# Design review: a nanobody against a DUF2591 domain-containing protein

Target, a DUF2591 domain-containing protein from Aminipila (possibly one domain of it): MNIALINKETNSCENIAVFEDIQKAVELFGEQYIIAEQTENYGIGDIYKDGIWSKKECIPAELPQQRREHAYETMRYKADQTPLILWKEEALTVNEANKKWMMYSAEGSEIANELSVLIVMAKSYIREIYPDNE

Starting nanobody, numbered sequentially along the chain: QVQLVESGGGLVQAGGSLRLSCAASGFTFSDGFIRWYRQAPGKEREWVAAIIFRKGKTYYADSVKGRFTISRDNAKNTVYLQMNSLKPEDTAVYYCNVMWKISEYGFQYYWGQGTQVTVSA

Predicted complex (target, then binder):
């Protein structure tokens, strides 16, 4: 049977190996990897999380320019919903961080200055990964 | 095996300098967003500096601007924090954090174990 070796931190399938049963794969690789049975149409580069396989998203740079720009817009929106901002003991989405920034700014707190810079950094990083049309 | 290793911490007199390193193994920083944080006893964690690895754009907290410099060495897969004109209030455990894109499901990040910096008067 085909057994997927899943990176415990990225949830990415890094390798496929053939075993008689999953127990042998767990014995050999279970300390280093999440062990999953390969499902048809999934493999190296695909994601396995919480028992569910999903496809690696199409790489937008390979699309025609107009469709690529629309794909990047969608990906930037999804990135805004991801907790990219590490502030104090929290991991915040851009929207959550903006709400906190507005609250602290309204109170006249200088603590908002740190948060504003973190928001700018996260947006700059998102734009580097998913560039705007120039 | 994925690891982030900070090094370069130590005891230094006020006005002195230290250079912290954050070396990655098991992965490459190539599209990483690398950040330095610090935490002093009894205080919340504080952001210090950041670099967006690919283009090398840098950011600094107001408290360290002009004194600290973040830089990278692509060949060594390492990020540095050069700390000059150190003050007792810079005393903290310094942590490296890296974030990068993993898939359509977002991003992943790792914290290093931290390195102690102690600045004596």

All structures and binding changes here were computed from modelled interfaces, and none was measured.

## R35N

Once R35N was made, the binder was predicted to grip the target far more loosely than the starting sequence. In CDR1, R35 had hydrogen-bonded to the backbone of target L84 and rested against L86. Asparagine is probably too short to do both, though the variant could not be placed reliably. The swap was dropped.

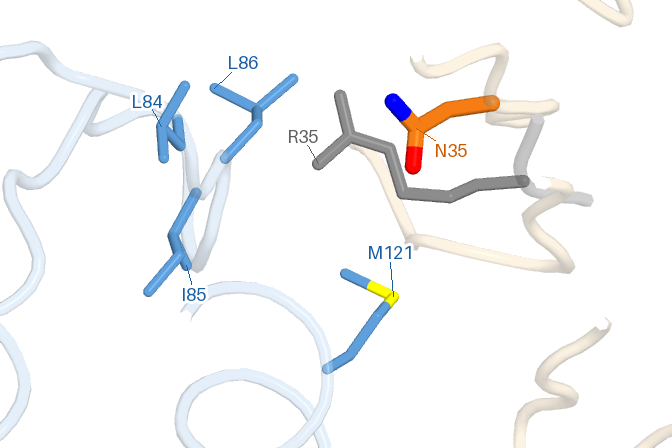
R35N near target L84, I85, L86 and M121, with the old side chain gray, the new one orange and target residues blue. The close-ups each come from a single predicted structure, whose polar contacts are dashed; the text goes by what most predictions agree on, which may be fewer bonds.

## K55S and M99L

When K55S and M99L were introduced, predicted binding improved. In CDR2, K55 had lain against target E128 and bonded to it through its backbone; serine also hydrogen-bonded to E128. In CDR3, leucine kept methionine's contact with target L84 and added Y125, suggesting that a branched hydrophobe suited this nonpolar patch. Neither swap was tested alone, and the design carrying both became the parent sequence.

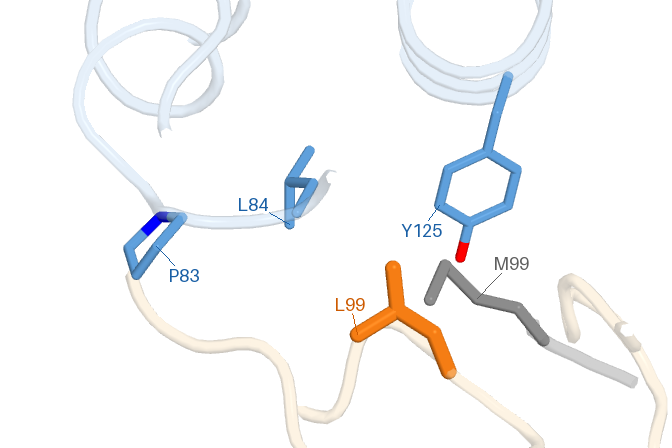
M99L beside target P83, L84 and Y125.

## G26Y and T28F

With G26Y and T28F installed, the model rated the binder about equal to the parent sequence. Both CDR1 positions had lacked steady contact. In a shifted pose, Y26 met target F19, F28 met I16 and V18, and binder W100 reached N15, but binder K101 left I129. The new hydrophobic contacts may simply have offset what the shift cost. Neither swap was kept.

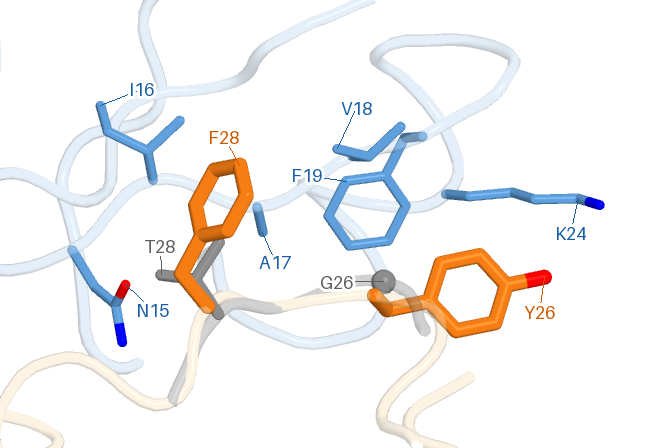
G26Y and T28F near target I16, V18 and F19, with the old binder laid onto the new pose.

## F27H and D31F

The predicted effect of F27H and D31F was that binding stayed about the same. CDR1 position 27 had no steady contact before or after. Nearby, F31 preserved aspartate's backbone hydrogen bond to target Y125 and its contact with I129, while binder R45 settled against E89. A backbone bond can survive a very different side chain, which may explain the tolerance. The parent sequence stood.

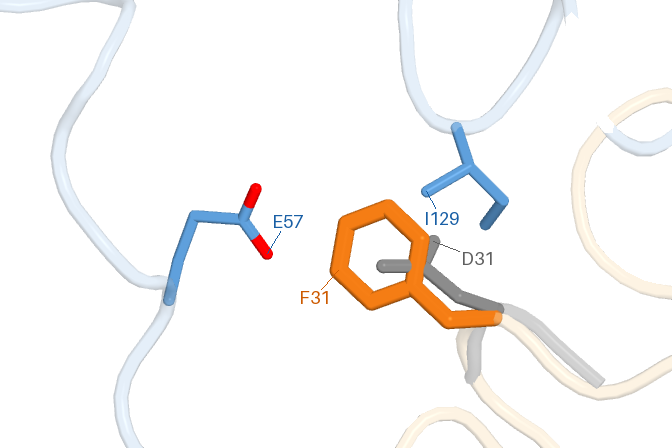
D31F near target E57 and I129, with the old binder laid onto the new pose.

## D31P and L99R

When D31P and L99R went in, predicted affinity fell sharply, and the model found no trustworthy pose. Proline restricts the backbone and lacks an amide hydrogen, so it could have disturbed binder D31's bond to target Y125. Arginine brought a charge to where binder L99 had nestled against target L84 and Y125. Either could have been responsible, and both were discarded.

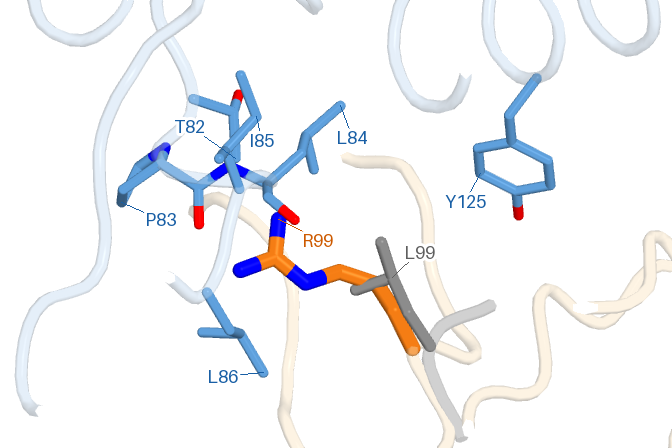
L99R near target L84, L86 and Y125, with the variant laid onto the earlier design's pose.

## G32K and F33A

Once G32K and F33A were made, the design was expected to hold the target more tightly than the parent sequence. In CDR1, position 32 only grazed target Y125 as either residue. A33 retained Y125 but gave up phenylalanine's contact with target M121.

Binder R35 now reached M121, Y59 reached V117, and the L99 backbone bonded to Y125, while binder W47 lost M121 and binder I52 lost E128. Removing the ring may have let neighbours settle against the target helix, although the swaps were not separated. Both were carried forward.

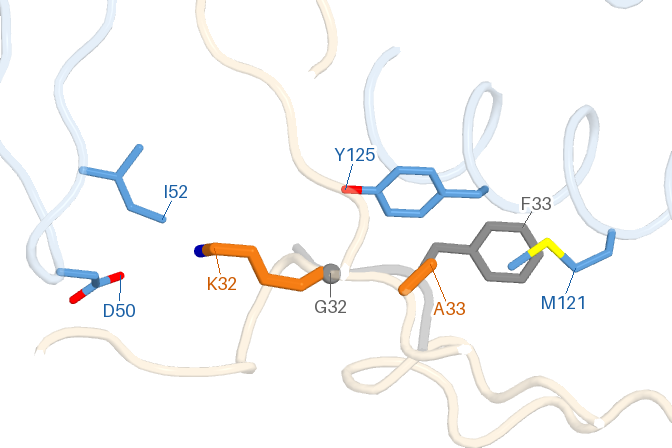
F33A and G32K near target D50, I52, M121 and Y125.

## Y59R

Introducing Y59R greatly weakened predicted binding and left the pose uncertain. In CDR2, Y59 had covered target V117 and M121 while hydrogen-bonding to S124. Arginine can donate hydrogen bonds, but a flexible, charged chain was probably a poor substitute for a ring on that hydrophobic surface. Tyrosine stayed.

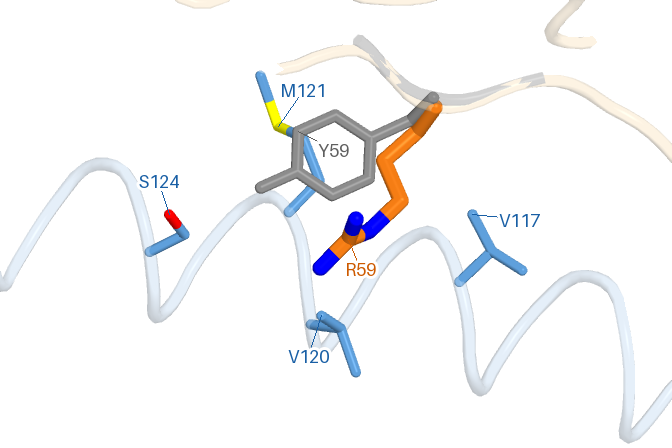
Y59R near target V117, M121 and S124, with the variant laid onto the earlier design's pose.

## K32Y and W100E

With K32Y and W100E installed, the design was predicted to be an inferior binder. Binder position 32 still only brushed target Y125. In CDR3, W100 had leaned on target I52, whereas glutamate merely skimmed Y125. The backbone bond to Y125 passed from binder L99 to K101; binder D31 gained I129, and Q39 lost its bond to E89. Losing tryptophan's nonpolar surface was a plausible but unisolated cause. The pair was dropped.

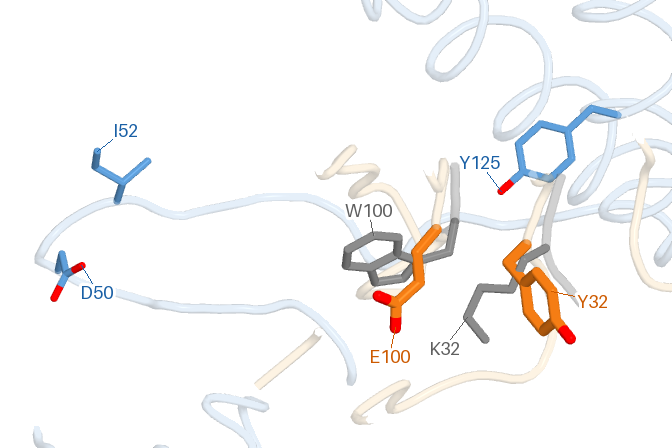
W100E and K32Y near target D50, I52 and Y125.

## F27Y and R35V

The effect of F27Y and R35V was weaker predicted binding. Binder residue 27 moved from target I52 to D50. V35 lost arginine's bond to the target L84 backbone and its contact with L86, and scarcely reached M121. Binder E46 also approached target E114, a potentially repulsive pairing, though binder I52 gained E128 and Y59 gained V120. Together with R35N, this suggested that position 35 needed arginine's reach. Neither swap was retained.

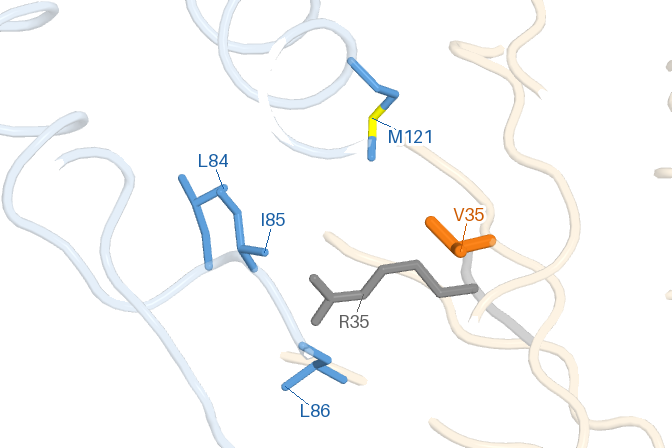
R35V near target L84, I85, L86 and M121.

## K101N

Putting in K101N lowered predicted affinity steeply, with no dependable pose remaining. In CDR3, K101 had formed a salt bridge with target E57 and lain along I129 and Y130. Asparagine has neither the charge nor the long aliphatic stem, so it probably served neither role. Lysine was kept.

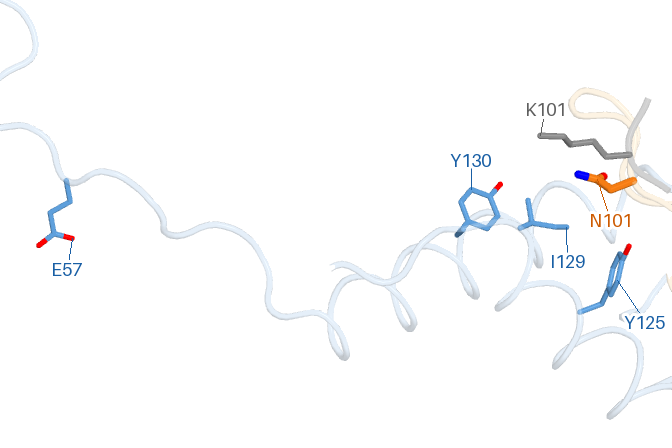
K101N near target E57, Y125, I129 and Y130.

## A33P

Once A33P was made, the modelled grip was far looser than that of the parent sequence. Proline still touched target Y125, but the pose moved: binder R35 lost L86 and M121, and Q39 lost E89, while Y109 gained a bond to the target P83 backbone. The rigid ring may have distorted the end of CDR1 and displaced R35. Alanine remained.

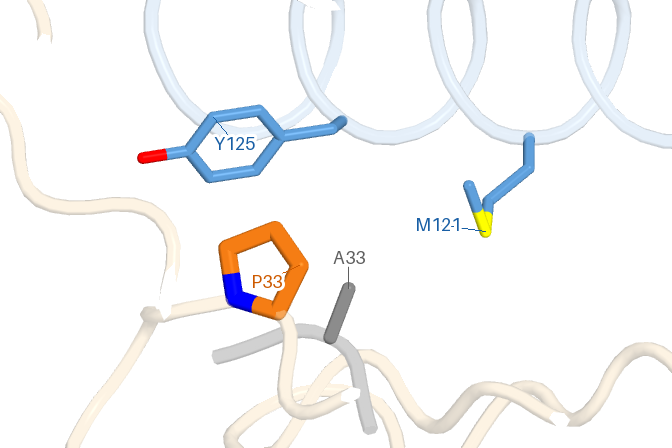
A33P beside target M121 and Y125.

## K32G and S103G

When K32G and S103G were introduced, predicted binding weakened. Binder position 32 remained marginal to target Y125, while CDR3 position 103 lost its contact with target K55. The pose shifted, and binder L99 lost its backbone bond to Y125 as binder I52 regained E128. The glycines may have loosened the loops, but their effects could not be separated. The parent sequence was unchanged.

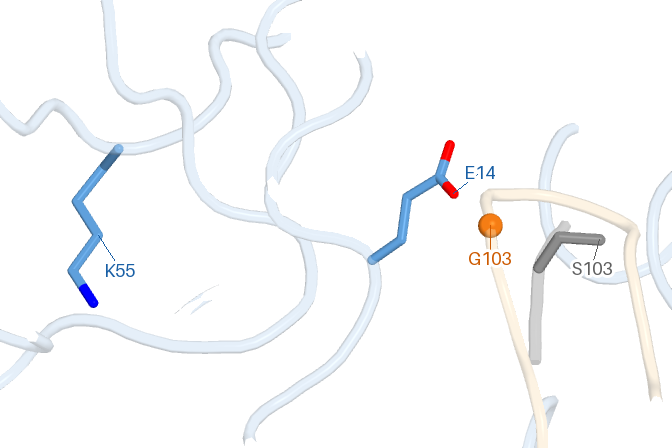
S103G near target E14 and K55.

## D31I and I52L

With D31I and I52L installed, the design was computed to be a far inferior binder. Binder I31 lost the backbone bond to target Y125. In CDR2, L52 kept isoleucine's contacts with target S124 and Y125 and added E128. The pose changed, and binder L99's bond to Y125, Q39's bond to E89 and K101's contact with Y130 disappeared. Altered side-chain branching at either site could have unsettled the fit. Both swaps were dropped.

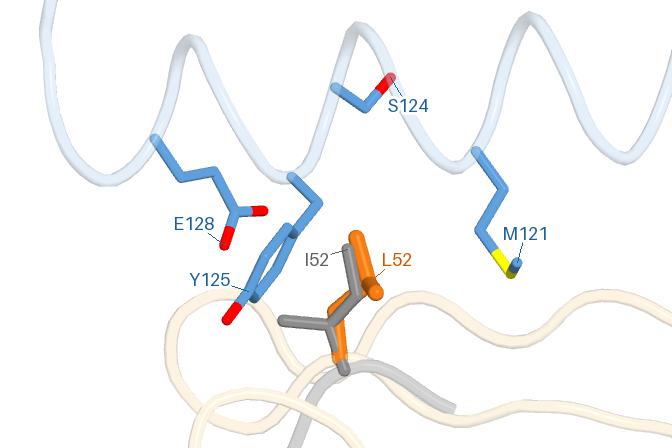
I52L beside target M121, S124, Y125 and E128.

## Y105G

The effect of Y105G was stronger predicted binding. In CDR3, tyrosine had rested on target M75 and K78. Glycine gave up those contacts, but its backbone hydrogen-bonded to target T82 and Y130, and binder E104 bonded to the target C58 backbone. Less bulk and more backbone freedom probably let the loop sit closer. This design became the parent sequence.

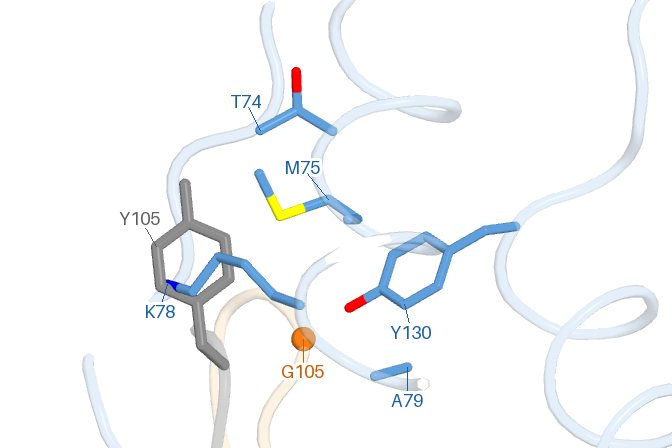
Y105G near target M75, K78, A79 and Y130.

## F107S

When F107S went in, predicted affinity fell. In CDR3, F107 had sat among target A79, L84, Y125, I129 and Y130; serine held none of them. In the shifted pose, binder I102 took over A79 and L84 and Q108 met T82, perhaps partly compensating. However, binder F27 lost target I52, and the bonds from binder K57 to S124 and L99 to Y125 vanished. Phenylalanine stayed.

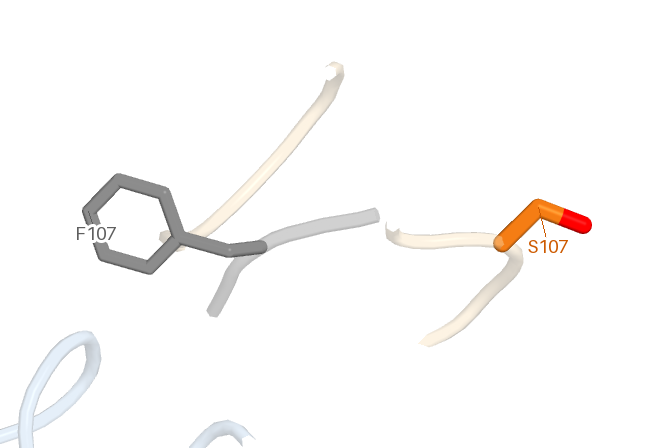
F107S, with the old binder laid onto the new pose and no target residue close enough to draw.

## Y59H and F107T

Once Y59H and F107T were made, the predicted grip was much looser than that of the parent sequence. Binder H59 kept target M121 but lost V117 and the bond to S124, and T107 made no lasting contact. The pose shifted, binder F27 and W100 both left target I52, and L99's backbone bond to Y125 broke. Both replacements probably left hydrophobic surface uncovered, though their shares of the loss were unresolved. Neither was kept.

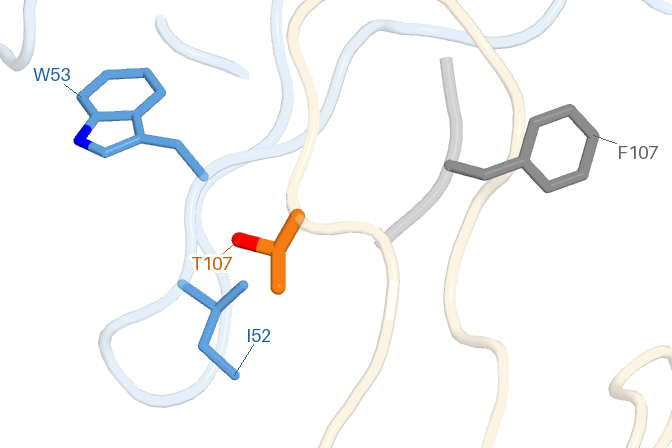
F107T near target I52 and W53, with the old binder laid onto the new pose.

## The resulting sequence

The best design carried G32K, F33A, K55S, M99L and Y105G. It was predicted to bind far better than the starting nanobody, with a confidently modelled interface.

Final sequence: QVQLVESGGGLVQAGGSLRLSCAASGFTFSDKAIRWYRQAPGKEREWVAAIIFRSGKTYYADSVKGRFTISRDNAKNTVYLQMNSLKPEDTAVYYCNVLWKISEGGFQYYWGQGTQVTVSA

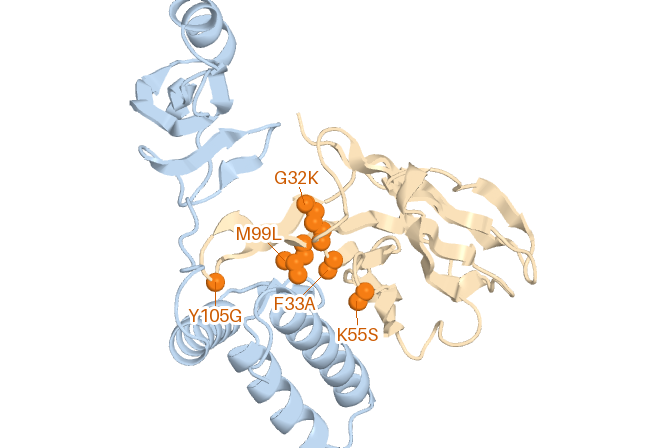
The whole final complex, with the target pale blue, the binder pale orange and side chains that differ from the start as orange spheres.

## What the predictions favored

The modelled interface centred on the target helix from V117 to I129 and on target L84 and L86. It favored a large hydrophobic ring at binder position 107 and tyrosine at 59, covering target V117 and M121 while bonding to S124. Long basic side chains were preferred at 35, reaching the target L84 backbone, and at 101, pairing with target E57. Binder Y37, Y109 and W111 surrounded target L86 but were never varied.

Glycine was favored at binder position 105, where the backbone made the bonds. A33, K32, S55 and L99 were also favored, though only in paired swaps. The bond from the L99 backbone to target Y125 was lost in several designs with weaker predicted binding.

The predictions argued against shortening binder R35 or K101, replacing Y59 with arginine, making 107 small and polar, or putting proline at 33. Charges at 99 and 100 were suspect, on paired evidence only. Extra aromatics at 26, 28 and 31 brought no clear predicted gain.